Engineer: What surface does the binder cover?

Analyst: A patch on a Pseudomonadota alcohol dehydrogenase, made of an exposed strand edge, a short helix and neighboring strands and loops. The 77-residue minibinder lays its first helix across the patch and pairs a strand with that edge. All structures and binding effects here are computed, not measured.

Engineer: The target sequence is: MVMNVKGYAALAVKEDLVPHSFVRRDPREDDVVIDILYSGVCHSDIHNAYNDWGGAKYPMVPGHEIIGRVVHVGKSVTKFNVGDLAGVGCMVDSCQHCSACEQGLEQYCVEGNTLTYNDIDRHDGLPTFGGYSDKIVVTEKFCGEGS

The starting binder, our first parent sequence, is: GPSPNFTAEDFLRIIANLFNYLMRELAKKGRKSYEFDVPISKDIAREFAKEFDPNDPEKMKKFLEKRGYKVLRKKSQ

Predicted complex (target, then binder):
């Protein structure tokens, strides 16, 4: 089962964002689903759309400064309840078992971290899409508590 | 009751139009040494909807200046 999401994407390098419907994974037992209430527009989103740093994937749904409201929690989730605010930054996953991850240094994950967009979801092999969308699914470990 | 006409799609459209505006502005001015971060909440986007014209760069510029956003700052040389 998959979650249907509406957002905006650049369909190729340097193109304006246009409406884009896509799917995200169904939430796993350690995931939260966040209805997005806030998305920062950052200069790095522009650089990614231009492929200035290489490795851009299209369609690209930018946005890695996300705040929203939790609307679903997986059965193993302990950090959040439905109705809480949650934040998502530039990373959404990691292997969670290497030395770096066990130390909370997921940017140094031995297997590589997973970026909020411009990457591949490690659970379903589909592209990652960012905060220029109506909702996102993220493991609770990569969500910040909002206030 | 609830505000009936500002949807999640309206919010996303405003974010996308801001992005597209900024992408066009950086193309004119070069992308080097520009840094910005423009926060858009649903509440801010709702205000945008009344003044915002995605095809009118001057209205976009005035809206950002009115709210004090410094979105196209040049880095130190």
């Amino acid at each position: 089962m998959v979650m249907n999401v509406k957002g905006y994407a650049a369909l190729a390098v340097k193109e304006d964002l246009v409406p884009h419907s896509f799917v995200r994974r169904d939430p796993r037992e350690d995931d939260v689903v966040i209805d997005i209430l806030y998305s920062g527009v950052c200069h790095s989103d522009i650089h990614n759309a231009y492929n200035d740093w290489g490795g851009a994937k299209y369609p690209m749904v930018p946005g890695h400064e996300i705040i929203g409201r939790v609307v679903h929690v997986g059965k193993s989730v302990t950090k959040f309840n439905v109705g809480d605010l949650a934040g998502v930054g530039c990373m959404v996953d990691s292997c969670q078992h290497c030395s770096a991850c066990e130390q909370g240094l997921e940017q140094y994950c031995v297997e590589g971290n997973t970026l909020t967009y411009n990457d591949i979801d490690r659970h379903d092999g589909l592209p990652t899409f960012g905060g220029y969308s109506d909702k996102i699914v993220v493991t609770e470990k990569f969500c910040g508590e909002g206030s | 009751g609830p505000s009936p006409n500002f949807t999640a799609e309206d919010f996303l459209r405003i974010i996308a139009n801001l992005f597209n505006y900024l992408m066009r502005e950086l193309a004119k001015k070069g992308r080097k040494s520009y840094e910005f971060d423009v926060p858009i909440s649903k509440d801010i986007a709702r205000e945008f909807a009344k003044e915002f014209d995605p095809n009118d760069p001057e209205k976009m510029k005035k809206f950002l200046e009115k709210r004090g956003y410094k979105v196209l700052r040049k880095k130190s040389q």

What happens when the binder takes Arg13Ala and Phe19Leu?

Analyst: Arg13 grazes target Tyr8, while Phe19 nestles among target Leu17, Val41, Asp45, Ile46, Ala49 and Tyr132. The predicted effect is negative. Ala13 still grazes Tyr8, but Leu19 misses Val41 and Ala49, so it may underfill this largely hydrophobic pocket.

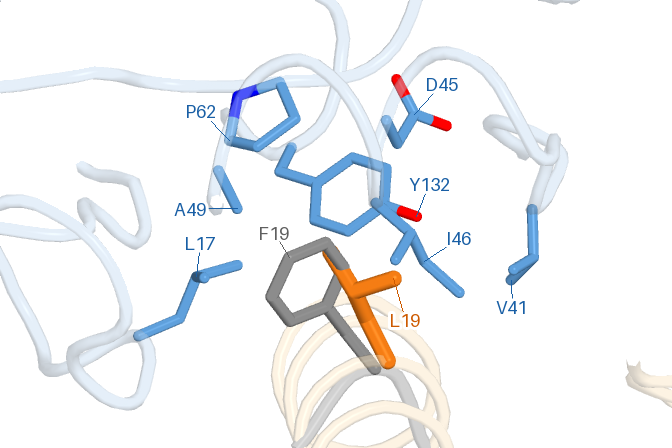
Phe19Leu among target Leu17, Val41, Ile46 and Tyr132, with the old side chain gray, the new one orange and target residues blue. Dashes in these pictures mark polar contacts in a single prediction; the text follows the consensus of the predictions, so the two can differ.

Engineer: What about Glu35Arg with Ile40Thr?

Analyst: Glu35 rests against target His43, and Ile40 makes a backbone hydrogen bond with target Ser39. The predicted effect is strongly negative, and no reliable binding arrangement emerges. Threonine retains that backbone, so the charge reversal or a loss of hydrophobic support for the strand could be responsible.

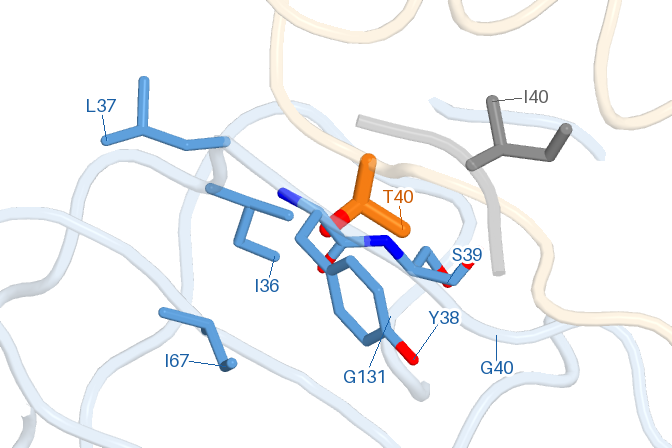
Ile40Thr near target Tyr38, Ser39 and Gly40, overlaid on the parent's pose.

Engineer: And Leu12Glu with Ala27Thr?

Analyst: In the first helix, Leu12 contacts target Tyr8, Tyr132, Ser133 and Asp134, and Ala27 brushes target Tyr50. This pair has a large negative predicted effect, again with no dependable pose. Glutamate may be unwelcome beside aromatic rings and the acidic Asp134.

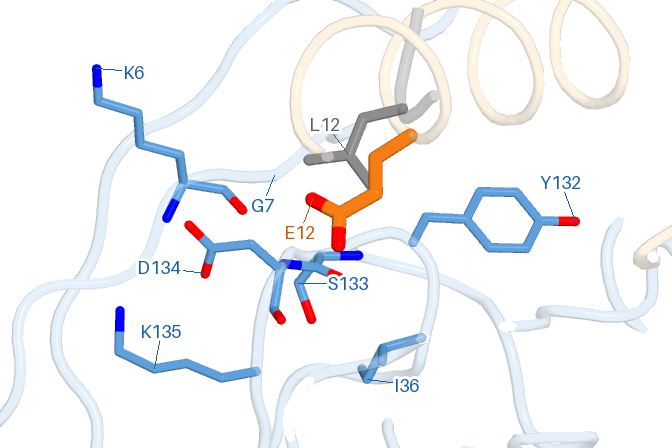
Leu12Glu near target Tyr132, Ser133 and Asp134, superimposed on the parent's pose.

Engineer: How do Leu26Met and Arg31Leu fare?

Analyst: Leu26 touches target Ile46. Arg31, in a loop, lies against target Tyr50 and forms a salt bridge with Asp52. The predicted effect is neutral, so the parent sequence stays. Met26 and Leu31 keep the Ile46 and Tyr50 contacts, and the lost salt bridge appears dispensable.

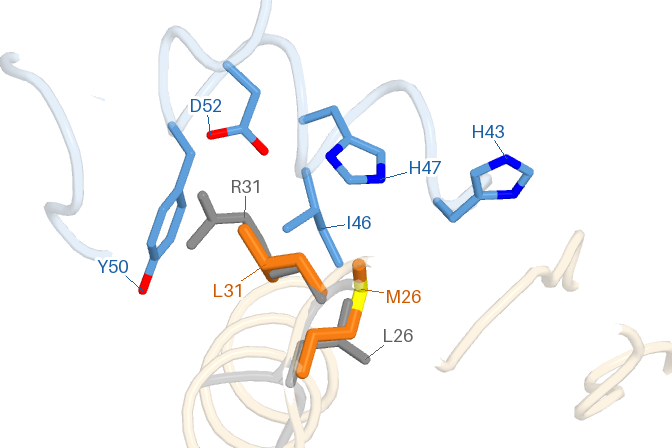
Arg31Leu and Leu26Met near target Ile46, Tyr50 and Asp52.

Engineer: Suppose Arg31Leu comes with Pro4Glu instead.

Analyst: Pro4, in the opening loop, has no lasting target contact, and Arg31 again gives up Tyr50 and Asp52. The predicted effect is positive, and both substitutions enter the parent sequence. Neither new residue steadily touches the target, and binder Leu12 loses target Tyr132, so contacts do not explain the gain.

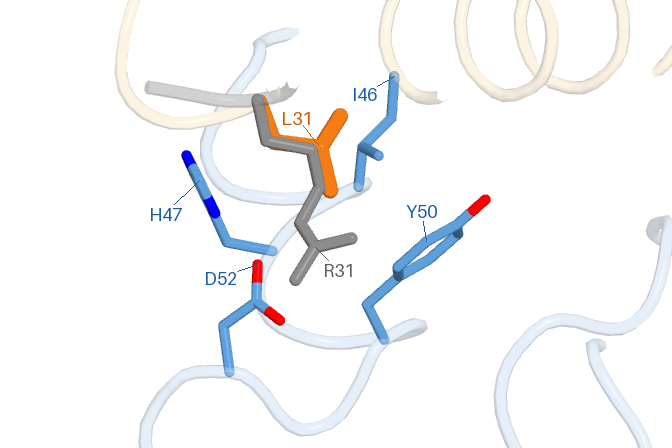
Arg31Leu near target His47, Tyr50 and Asp52.

Engineer: What do Phe19Val and Glu35Trp do?

Analyst: Phe19 fills its pocket, and Glu35 meets target His43. The predicted effect is sharply negative. Trp35 keeps His43, but Val19 reaches only target Leu17, Val41 and Tyr132. Valine probably leaves a gap beside the target helix, and it also suits helices poorly.

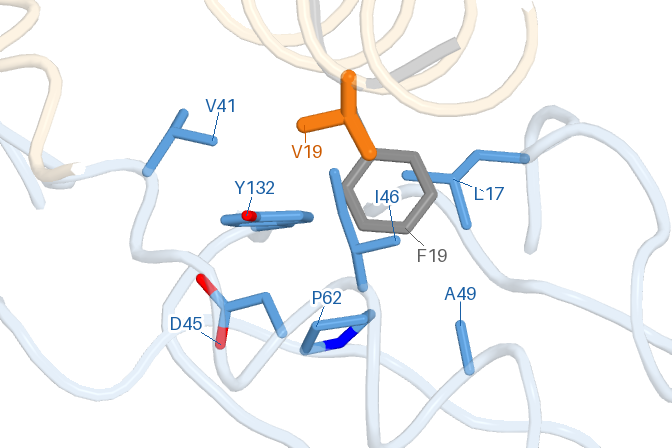
Phe19Val among target Leu17, Val41, Ile46 and Tyr132.

Engineer: And Ile15Leu with Met23Ile?

Analyst: Ile15 leans on target Tyr132, and Met23 spans target Asp16, Ile46 and Tyr50. A large negative effect is predicted. Leu15 adds target Ser39, Ile23 loses Asp16, and binder Phe19 slips off target Val41. Changing side-chain shape may unseat the helix even when hydrophobicity is preserved.

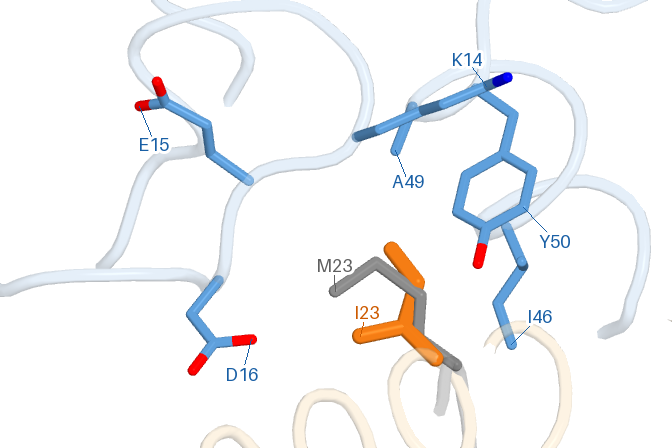
Met23Ile near target Asp16, Ile46 and Tyr50.

Engineer: How about Leu12Ile with Ile15Met?

Analyst: Leu12 now contacts target Tyr8 and Ser133, with Ile15 on Tyr132. Here the predicted effect is heavily negative. Ile12 adds target Tyr132 and Asp134, but Met15 only skims its neighbors, and binder Ile40 loses its backbone bond to target Ser39. A shifted helix may be disturbing the strand pairing.

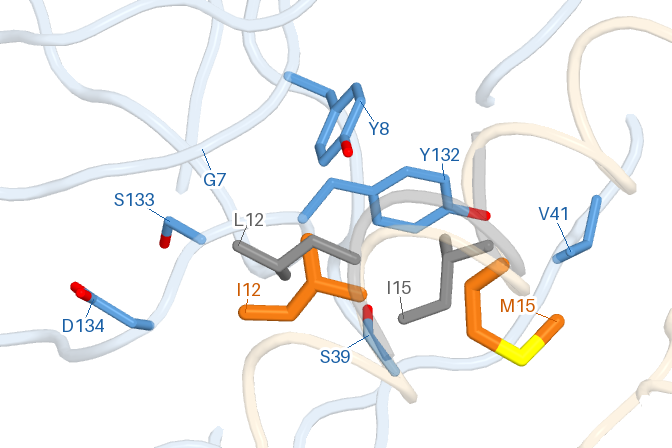
Leu12Ile and Ile15Met near target Tyr8, Ser39, Val41 and Tyr132.

Engineer: What comes of Leu12Gln and Leu26Glu?

Analyst: These leucines cover target Tyr8 and Ser133, and target Ile46, respectively. The predicted effect is negative by a wide margin. Both replacements keep those partners, and Gln12 hydrogen-bonds to the Ser133 backbone. That may not repay the cost of burying polar groups, particularly a charge against Ile46.

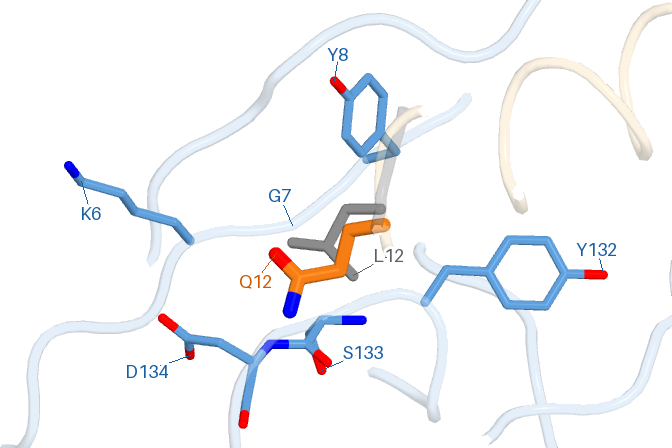
Leu12Gln near target Tyr8, Ser133 and Asp134.

Engineer: And Leu12Arg with Pro39Gln?

Analyst: Leu12 sits on target Tyr8 and Ser133, and Pro39, in the binder's strand, on target Tyr38. The predicted effect comes out negative. Arg12 reaches target Asp134 without forming a salt bridge, while Gln39 leaves Tyr38 and just brushes target Glu65. Lost nonpolar packing is a plausible cause.

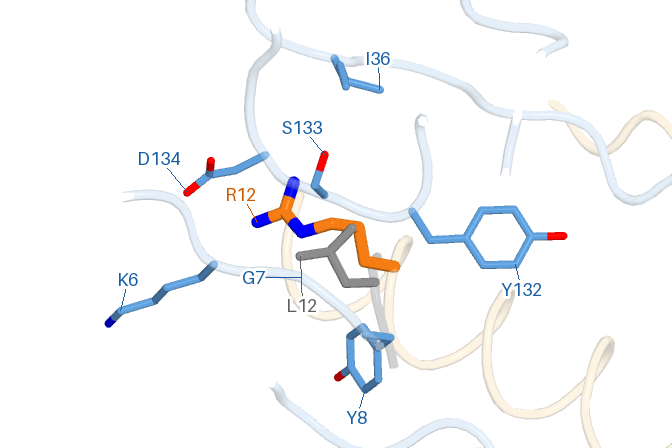
Leu12Arg near target Tyr8, Ser133 and Asp134.

Engineer: What happens with Ala16Val and Phe19Ala?

Analyst: Ala16 tucks against target Tyr8 and Leu17, beside Phe19's pocket. Their predicted effect is strongly negative. Val16 adds target Tyr132, but Ala19 retains only that tyrosine, and backbone bonds to target Leu37 and Ser39 disappear. As with leucine and valine, a smaller residue at 19 seems to leave the pocket underfilled.

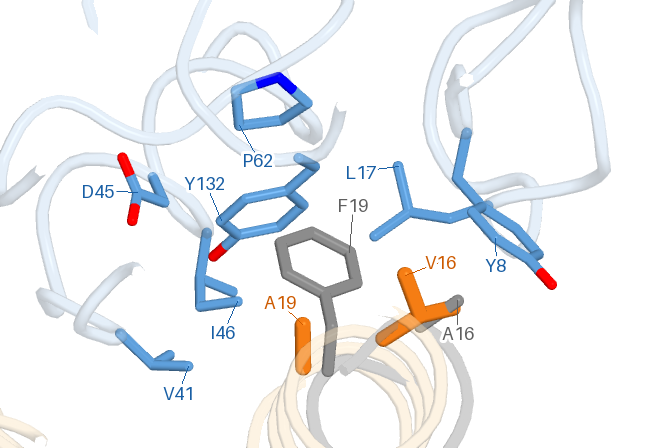
Phe19Ala and Ala16Val near target Tyr8, Leu17, Ile46 and Tyr132.

Engineer: How do Leu12Tyr and Tyr34Phe compare with the parent?

Analyst: Leu12 touches target Tyr8 and Ser133, while Tyr34, in a loop, grazes target His43. The predicted effect is negative. Yet Tyr12 spreads to target Lys6, Gly7, Tyr132 and Asp134, and Phe34 settles against target His43, Ile46 and His47. These broader contacts leave the decline unexplained.

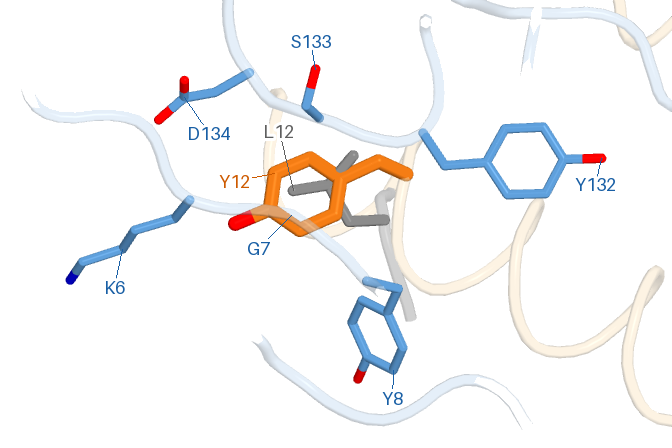
Leu12Tyr near target Lys6, Tyr8, Tyr132 and Asp134.

Engineer: And Phe36His with Ile40Phe?

Analyst: Phe36 contacts target Val41, Cys42, His43 and Ile46, and its backbone bonds to His43. Ile40 pairs with target Ser39. The predicted effect is severely negative, leaving the binder without a trustworthy placement. Histidine may be too polar there, or the bulkier Phe40 may distort the strand.

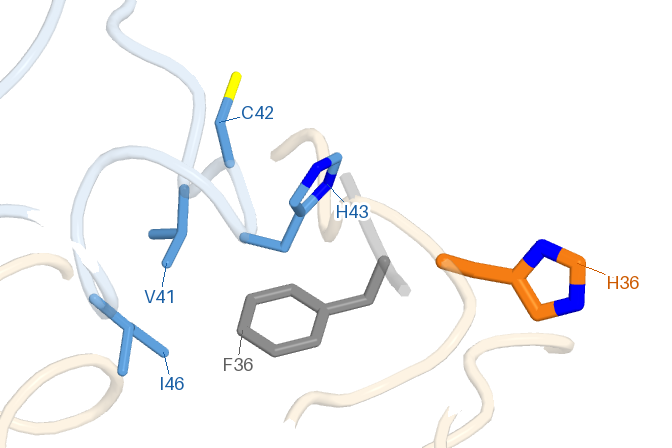
Phe36His near target Val41, Cys42, His43 and Ile46.

Engineer: What about Glu9Phe with Ile15Gln?

Analyst: Glu9 hydrogen-bonds to target Tyr8, and Ile15 rests on target Tyr132. The pair carries a large negative predicted effect. Phe9 trades its bond for contact with target Lys6. Gln15 adds target Tyr38 and bonds to the Ser39 backbone, but, like leucine and methionine, it may fit less well than isoleucine.

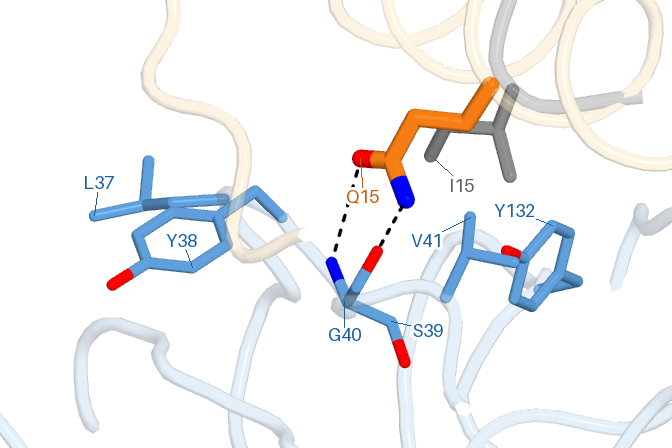
Ile15Gln near target Tyr38, Ser39 and Tyr132.

Engineer: And Ala27Glu with Glu58Lys?

Analyst: Ala27 brushes target Tyr50, and Glu58, in the third helix, makes no steady target contact. A positive effect is predicted, so the parent sequence takes both. Glu27 still only brushes Tyr50 and Lys58 stays clear, but binder Arg24 gains a hydrogen bond to the backbone of target Lys14. Glu27 might help orient that arginine, though this is tentative.

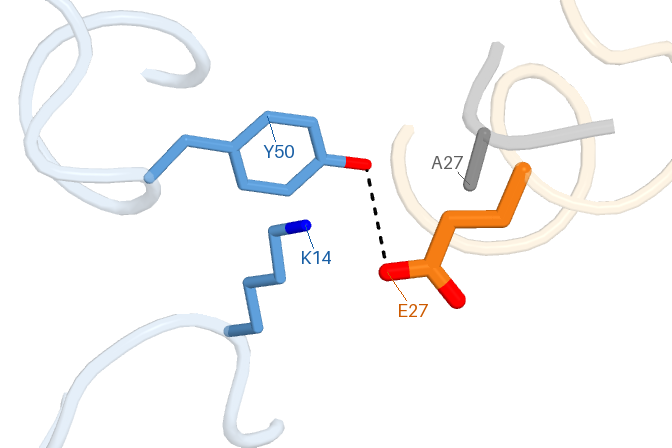
Ala27Glu near target Lys14 and Tyr50.

Engineer: What do Leu12Met and Asp37Arg do?

Analyst: Leu12 contacts target Tyr8 and Ser133, and Asp37, in the strand, lies near the like-charged target Glu65. The predicted effect is negative. Met12 adds target Lys6 and Asp134, while Arg37 touches target Cys42 and forms a salt bridge with Glu65. The contacts look favorable and do not account for the result, though leucine may simply fit position 12 better.

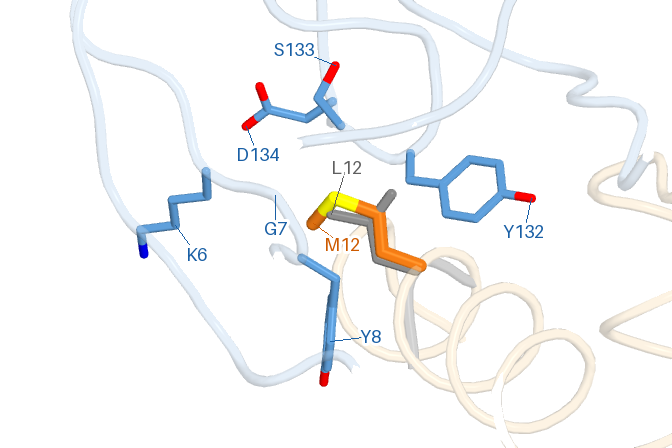
Leu12Met near target Lys6, Tyr8, Ser133 and Asp134.

Engineer: And Pro2Leu with Pro39Leu?

Analyst: Pro2 has no stable target contact, and Pro39 lies on target Tyr38. For this variant the predicted effect is positive, and both are kept. Leu2 remains uninvolved, while Leu39 covers target Tyr38, Ser39 and Glu65. Glutamine also freed this position of proline but lost Tyr38, so leucine's nonpolar packing may be what helps, although neither was tested alone.

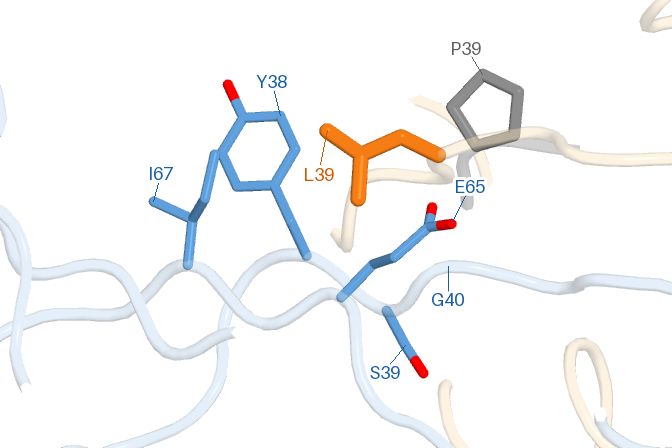
Pro39Leu near target Tyr38, Ser39 and Glu65.

Engineer: Which design is best overall?

Analyst: That variant, which carries Pro2Leu, Pro4Glu, Ala27Glu, Arg31Leu, Pro39Leu and Glu58Lys. It is predicted to be far better than the start, with a confidently modelled interface in which Glu27 now hydrogen-bonds to target Tyr50 and Leu31 rests against that ring.

Its sequence is: GLSENFTAEDFLRIIANLFNYLMRELEKKGLKSYEFDVLISKDIAREFAKEFDPNDPKKMKKFLEKRGYKVLRKKSQ

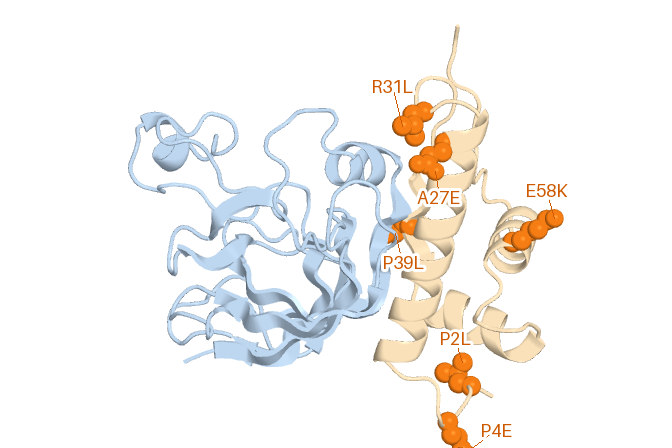
The final complex, with the target pale blue, the binder pale orange and side chains that differ from the start as orange spheres.

Engineer: So what does this target want from a binder?

Analyst: The predictions favor a closely fitted hydrophobic helix face. That means a large aromatic residue at binder position 19, between target Leu17, Val41, Ile46 and Tyr132, flanked by Leu12, Ile15 and Met23, with a nonpolar residue at 26. At the rim, binder Glu9, Asn20 and Arg24 supply polar links to target Tyr8, Leu17 and Asp16.

They also favor unbroken backbone pairing with target Leu37, Ser39, Val41 and His43, supported by binder Phe36 and Ile40, with leucine at 39 covering target Tyr38.

They disfavor shrinking position 19, putting polar groups on the hydrophobic face, and even conservative swaps at 12 and 15. Extra contacts or salt bridges do not guarantee a predicted gain. Because substitutions come in pairs throughout, each single-position preference remains an inference.